Biochemist: The target is an N-acetyltransferase domain-containing protein: MTEYKDSLAESFKAGVTTVRNDKFHRYELHVDGELAVISQFLDKPGHIDFIHTETKPQFNGQGLAKVLAHFALDDVVASGKRIIPHCPYIAAYLKKHEGYEQDVDWPAEMPVGEPDNE

The starting design is a 93-residue minibinder: SEELKKEIVEFLKKLAKKKMPKYKKLLKKAKDEDEGAEIIQNFYDEILDEFEKKYKKELKKDPKLAEEVTSKGLDRKLLELFYFYREYLKEKQ

This is the structural model for those sequences.
């Protein structure tokens, strides 16, 4: 357990805020009040299922999605729910960063943008 | 029983397919991304509610049944609806 997990947001530029938006069913990162990154989820029994992460084009290349992923995953764990990483960004983040292994249920299938063959 | 699980997965896929046109239409009328996100969650919740009512007895016998069958039956449809909305928003730009 790293002692710096809770302070990660404090090491960023002034004007960066992270928040969970239950009405929008997403985690949000704002830069100077402007929405810069989202991580969309579905609220399932016992799970938060991350389905999409997106950085607005004008904020690309600043490492902001990583900041949001750290905040979002910590918040899900703190809420007592488990993580499902259907989102490719969150899945990749989890493979690169330790600390969440016991809180993640990996999906058996990773459908991305393709229709079901039925 | 594996036969029952296959039956329920097919029920969920068919139910999602049946409801998809309604929810795509609702998404096109969403006032903002807030309402859009709520509409996608409601698609899942409505299907889950109908599933739980239909299979109440089976779910009582096997409390872990829901997680497996809803993932197999709904995950692709949920992602389909979400990416439909995202593409729709791009076209409106």

Where do they meet?

Structural biologist: Binder helices 2 and 3 lie against the target's strands and adjoining loops. Helix 2 covers target residues Lys23 to Arg26 and Asp43 to Pro45, while helix 3 reaches Leu42, Lys44, Ile51, His52, His86 and several acidic side chains. All structures here are computed, and each effect reflects a model's rating of the interface, not a measurement.

Biochemist: What does Lys17→Arg + Ala37→Arg do to the binder?

Structural biologist: Lys17, in helix 1, has no stable target contact, while Ala37 rests against target Phe24. Predicted binding is reduced, and the mutant cannot be placed reliably. Arginine may be too bulky at position 37, though the two changes are not separated.

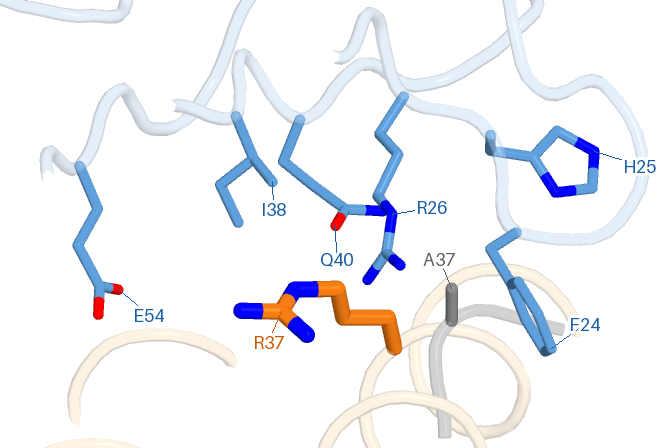
Binder Ala37→Arg near target Phe24, His25 and Gln40, with the old side chain gray, the new one orange and target residues blue. In every panel, a dashed line is a polar contact in that particular model; the discussion ignores those that don't recur across predictions.

Biochemist: And Arg76→Tyr + Arg86→Ala?

Structural biologist: Both arginines sit in helix 3. Arg76 forms a salt bridge with target Glu109, and Arg86 pairs with target Glu54 while touching His52. This is a poorer predicted binder than the start, with an uncertain position on the target. Removing two charge pairs at once is a plausible cause.

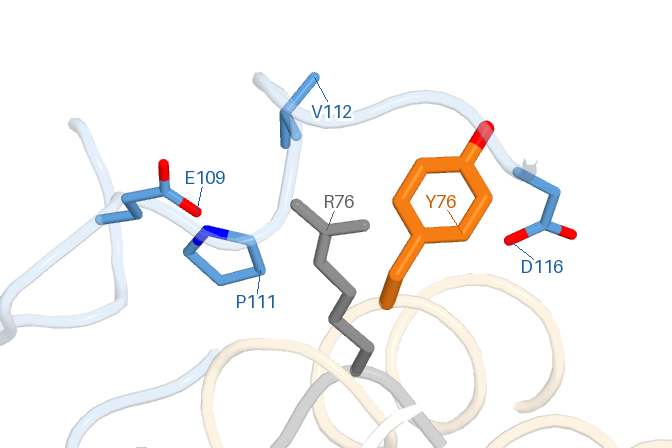
Binder Arg76→Tyr beside target Glu109, Pro111 and Val112.

Biochemist: What about Ala37→Pro + Asn42→Lys?

Structural biologist: In helix 2, Ala37 touches target Phe24, and Asn42 has no consistent partner. Predicted affinity increases greatly, making this the best design so far. Pro37 lies against target Gln40, while Lys42 still makes no lasting contact. Binder Glu38 gains a hydrogen bond to target His25, and binder Leu79 reaches target His86. Proline's compact, rigid ring may seat the helix better, but either change could contribute.

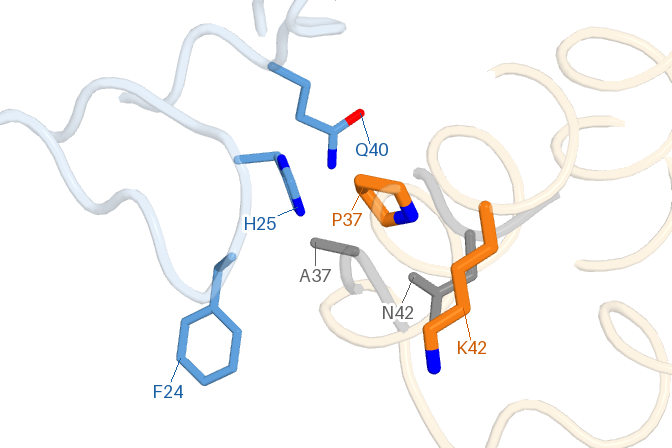
Binder Ala37→Pro + Asn42→Lys with target Phe24, His25 and Gln40.

Biochemist: Carrying both forward, what happens with Ile40→Asp?

Structural biologist: Binder Ile40 makes a hydrophobic contact with target Leu42. The modelled interface deteriorates sharply. The binder adopts a different pose, in which Asp40 has no regular partner. A carboxylate is costly to strip of water, so it probably cannot take isoleucine's place against a leucine.

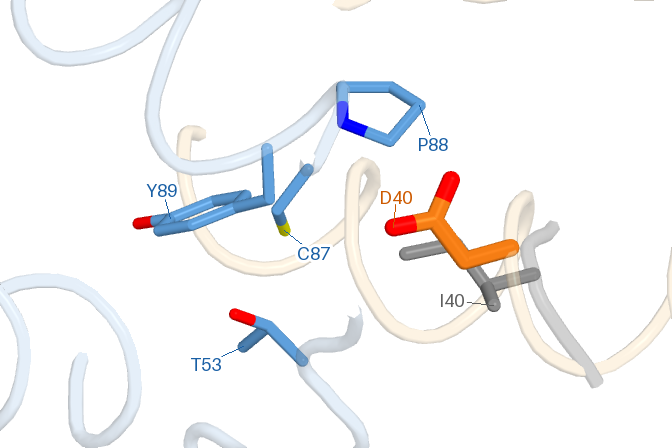
Binder Ile40→Asp, with the earlier binder laid onto the mutant's pose, near target Thr53, Cys87, Pro88 and Tyr89.

Biochemist: How does Pro37→Asn + Phe82→His fare?

Structural biologist: Pro37 contacts target Gln40, and Phe82, in helix 3, covers target Ile51 and His52. The mutant is inferior by the score to the best design so far. Asn37 hydrogen-bonds to Gln40 and His82 keeps both neighbours, but binder Glu38 loses target His25. The new hydrogen bond may not repay that loss.

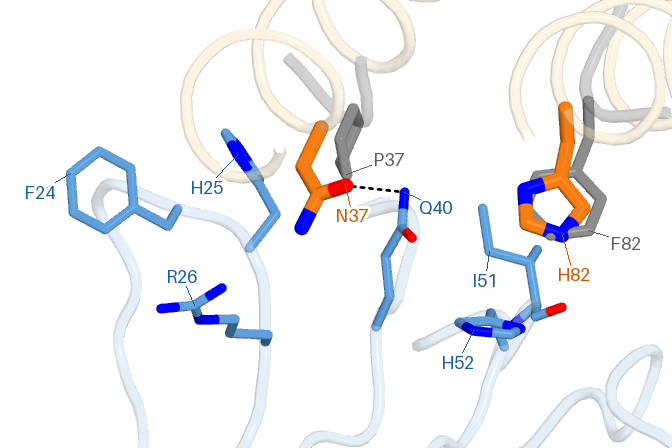
Binder Pro37→Asn + Phe82→His among target His25, Gln40, Ile51 and His52.

Biochemist: What comes of Gln41→Lys + Tyr83→Leu?

Structural biologist: Gln41 nestles among target His25, Leu42 and Asp43, hydrogen-bonding to the Asp43 backbone. Tyr83 touches target Pro111 and bonds to the Val112 backbone. Predicted binding is greatly reduced, and no dependable pose emerges. Both backbone bonds are presumably at risk, so I cannot divide the blame.

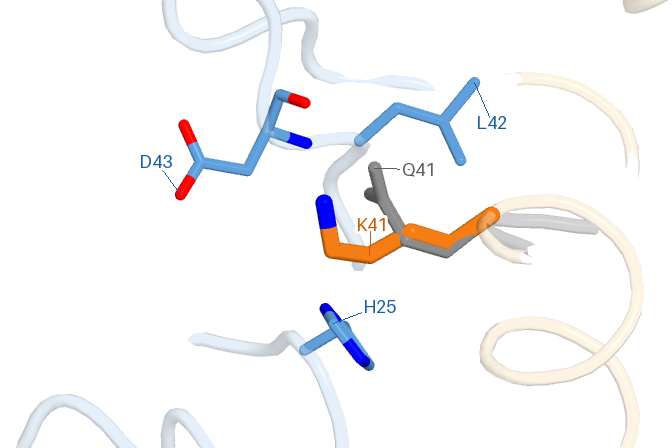
Binder Gln41→Lys, laid onto the earlier design's pose, beside target His25, Leu42 and Asp43.

Biochemist: And Gln41→Glu alone?

Structural biologist: That puts a charge of similar shape where the amide meets target His25, Leu42 and Asp43. It is a much poorer predicted binder. Glu41 hydrogen-bonds to His25 and is still modelled bonding to the Asp43 backbone, but binder Glu38 loses His25 and binder Tyr44 loses target Pro45. Negative charge beside Asp43 may unsettle the surrounding contacts.

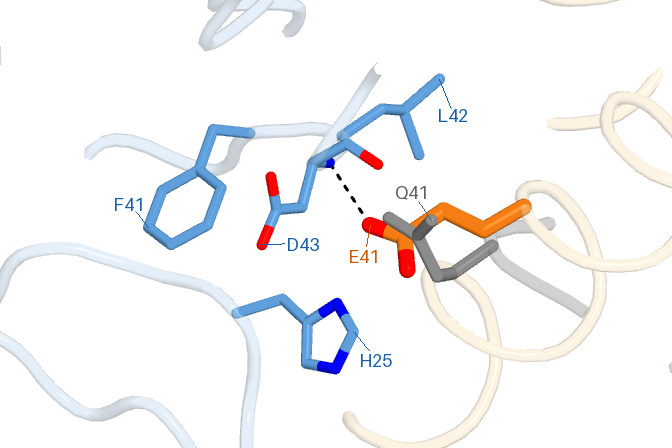
Binder Gln41→Glu with target His25, Phe41, Leu42 and Asp43.

Biochemist: What is the effect of Asp75→Gly?

Structural biologist: Asp75, in helix 3, forms a salt bridge with target Lys44 and touches His86, although target Asp49 is close. Predicted affinity decreases steeply, leaving the binder's placement unclear. Glycine removes the charge pair and tends to loosen helices, and either could matter.

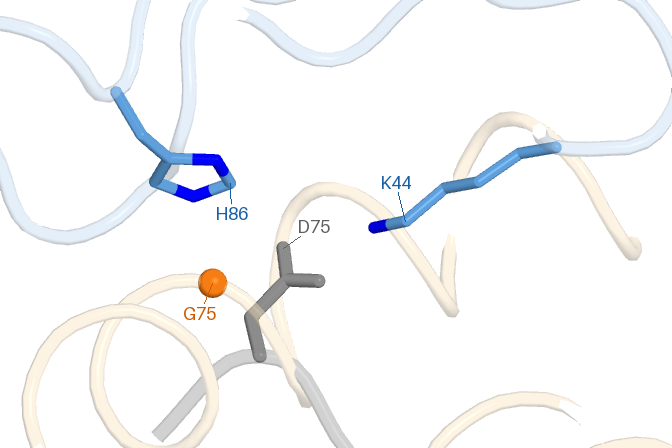
Binder Asp75→Gly next to target Lys44 and His86.

Biochemist: What about Glu67→Lys?

Structural biologist: Glu67, also in helix 3, hydrogen-bonds to target His47 but lies near the like charge of Asp105. Predicted binding is improved, and this becomes the best design so far. Lys67 stays against His47 and forms a salt bridge with Asp105. Turning repulsion into attraction probably outweighs the lost hydrogen bond.

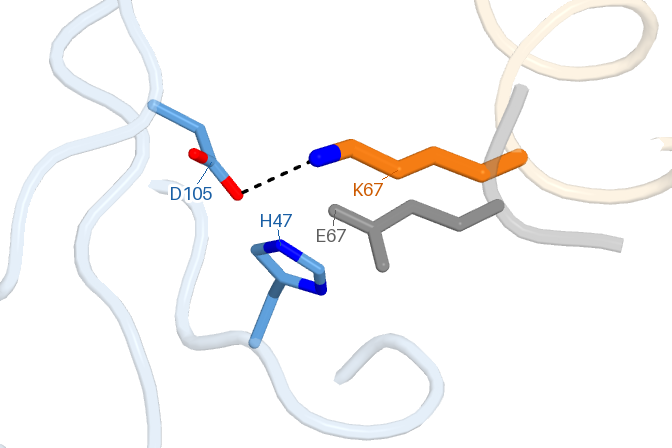
Binder Glu67→Lys beside target His47 and Asp105.

Biochemist: With Lys67 in place, how does Gln41→Asn do?

Structural biologist: Gln41 still contacts target His25 and bonds to the Asp43 backbone. The mutant is far inferior by the score and has no trustworthy pose. Asparagine keeps the amide but is one carbon shorter, which suggests that reach matters here as well as chemistry.

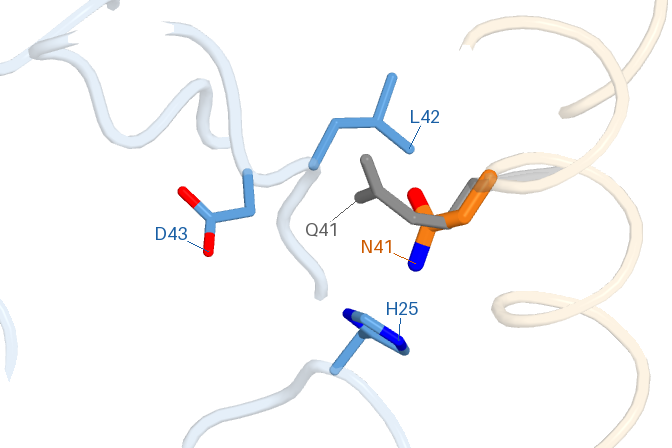
Binder Gln41→Asn, laid onto the earlier design's pose, near target His25, Leu42 and Asp43.

Biochemist: And Tyr83→Gln + Arg86→Met?

Structural biologist: In this design Tyr83 only grazes target Ile51 and Val112, and Arg86 leans on target His52. Predicted binding is essentially unchanged, so the pair is not kept. Gln83 has no persistent contact, while Met86 preserves the one with His52. The tyrosine seems dispensable, and a long, flexible side chain may suffice at position 86.

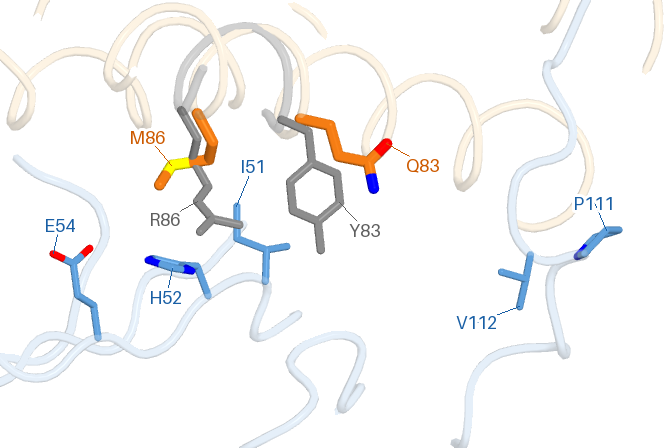
Binder Tyr83→Gln + Arg86→Met with target Ile51, His52, Glu54 and Val112.

Biochemist: What happens with Leu48→Ala + Arg76→Lys?

Structural biologist: Leu48, in helix 2, sits against target Pro45, and Arg76 pairs with target Glu109. The modelled interface deteriorates badly. Lys76 retains the salt bridge, whereas Ala48 falls out of contact. That points to lost hydrophobic packing on Pro45, although neither change is tested alone.

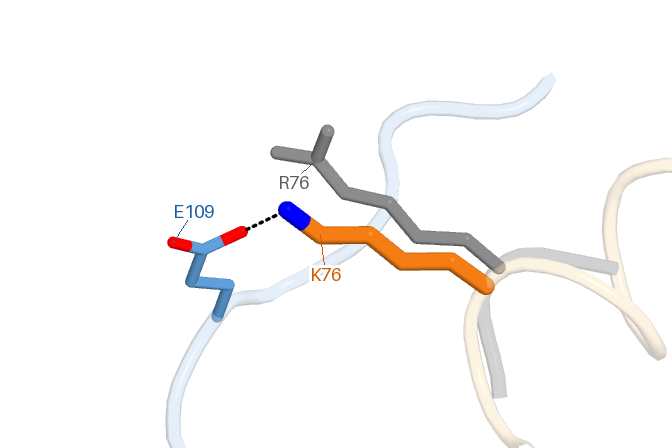
Binder Arg76→Lys and target Glu109.

Biochemist: How about Arg76→Met + Arg86→Tyr?

Structural biologist: The arginines meet target Glu109 and His52, respectively. Predicted affinity decreases. Both replacements touch the same partners, but methionine cannot form a salt bridge. Binder Gln41 and Phe82 gain contact with target Leu42, while binder Ile40 loses it and Phe82 leaves His52. The missing charge pair or this repacking could be responsible.

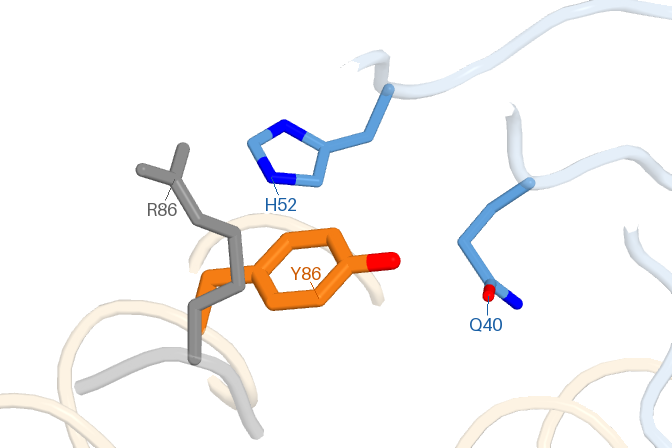
Binder Arg86→Tyr near target Gln40 and His52.

Biochemist: What does Asp34→Pro + Leu79→Ile give?

Structural biologist: Asp34, in helix 2, touches target Phe24 and pairs with Arg26. Leu79, in helix 3, contacts target Ile51, His86 and Pro111. Predicted binding stays about level, and neither change is carried forward. Pro34 meets target Lys23 and Phe24, while Ile79 keeps only His86 and binder Ile40 leaves target Leu42. New contacts may compensate, since binder Glu33 takes over the Arg26 salt bridge and binder Phe82 reaches target Gln40.

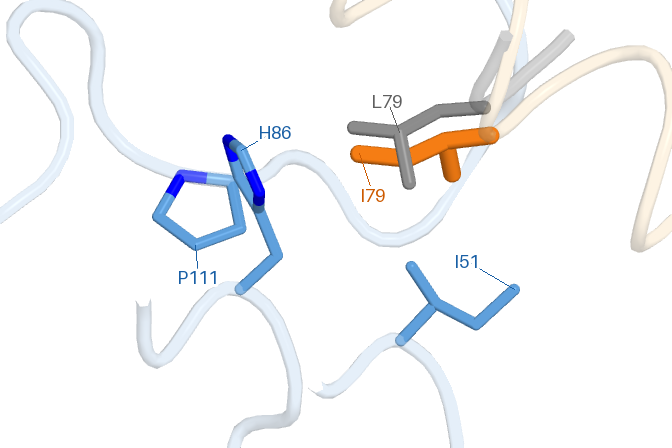
Binder Leu79→Ile among target Ile51, His86 and Pro111.

Biochemist: And Asp34→Arg + Phe82→His?

Structural biologist: Asp34 again starts beside target Phe24 and Arg26, and Phe82 on target Ile51 and His52. This is a better predicted binder and becomes the best design so far. Arg34 lies along Phe24 and Arg26, His82 keeps both ring contacts, and binder Pro37 loses a contact with target His25. These contacts do not readily explain the gain. His82 also appears in the poorer Asn37 mutant, so it cannot simply take the credit.

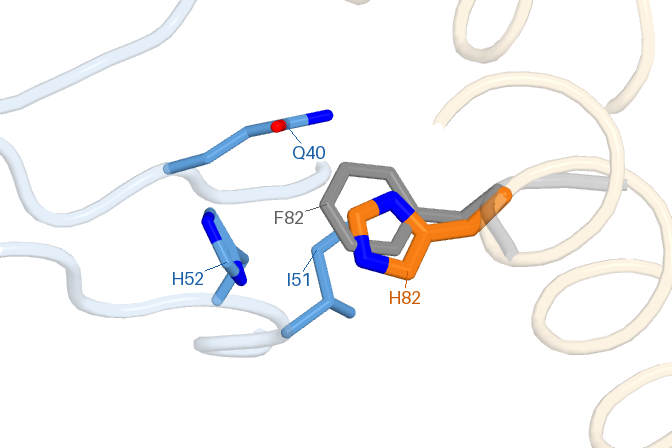
Binder Phe82→His beside target Gln40, Ile51 and His52.

Biochemist: From that design, what about Arg34→Lys + Asp75→Asn?

Structural biologist: Arg34 rests on target Phe24 and Arg26, while Asp75 pairs with target Lys44 and hydrogen-bonds to His86. Predicted binding is severely reduced, with no clear placement. Taken with the glycine mutant, this suggests that the charge at position 75 matters, though Lys34 may contribute.

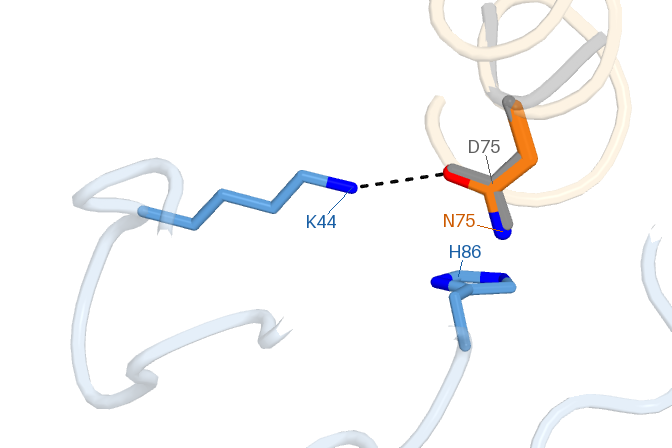
Binder Asp75→Asn with target Lys44 and His86.

Biochemist: How does Tyr44→Val + Arg86→Gln compare?

Structural biologist: Binder Tyr44 lies across target Lys44 and Pro45, and Arg86 touches target His52 and pairs with Glu54. The mutant is far inferior by the score. The pose shifts, with Val44 merely brushing target Leu42 to Lys44 and Gln86 skimming His52. Binder Glu38 loses target His25, and binder Lys67 loses its bridge to target Asp105. Since position 86 accepts methionine in another mutant, I suspect the missing aromatic ring, without clearing glutamine.

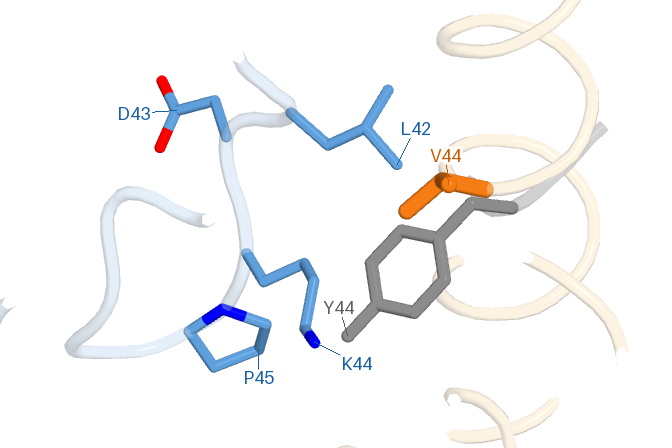
Binder Tyr44→Val near target Leu42, Asp43, Lys44 and Pro45.

Biochemist: Which design is best overall?

Structural biologist: The one carrying Asp34→Arg + Ala37→Pro + Asn42→Lys + Glu67→Lys + Phe82→His. It is a far better predicted binder than the start, with a confidently modelled interface: SEELKKEIVEFLKKLAKKKMPKYKKLLKKAKDEREGPEIIQKFYDEILDEFEKKYKKELKKDPKLAKEVTSKGLDRKLLELHYFYREYLKEKQ

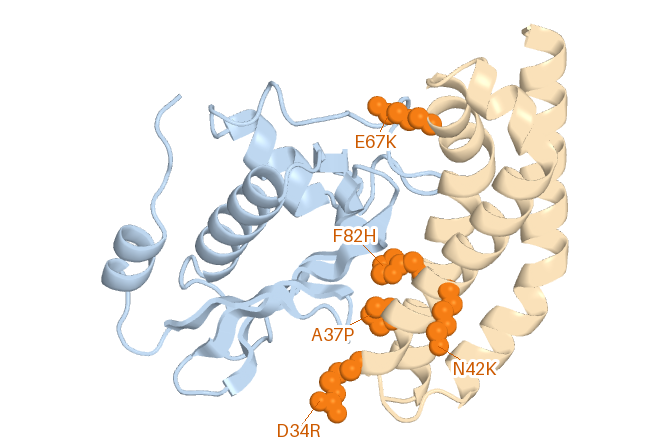
The whole final complex, with the target pale blue, the binder pale orange and side chains that differ from the start as orange spheres.

Biochemist: So what does this target want from a binder?

Structural biologist: The single changes give the clearest guidance. The predictions favor a hydrophobic residue at binder position 40 against target Leu42, and glutamine at 41, long enough to reach the target Asp43 backbone without adding charge. They also favor aspartate at 75, facing target Lys44 and His86, and lysine at 67, facing target Asp105.

The paired changes suggest, less firmly, bulky binder side chains such as Tyr44 and Leu48 over target Pro45, and a positive residue at 76 for target Glu109. Binder Pro37 is favored together with Lys42, and Arg34 together with His82. Positions 34, 79, 83 and 86 show some latitude.

The predictions argue against an acid at binder position 40, 41 or 67, a shorter amide at 41, losing the carboxylate at 75, and probably trimming 44 or 48. Even a conservative swap can be costly where a side chain's length and charge both fit its partners.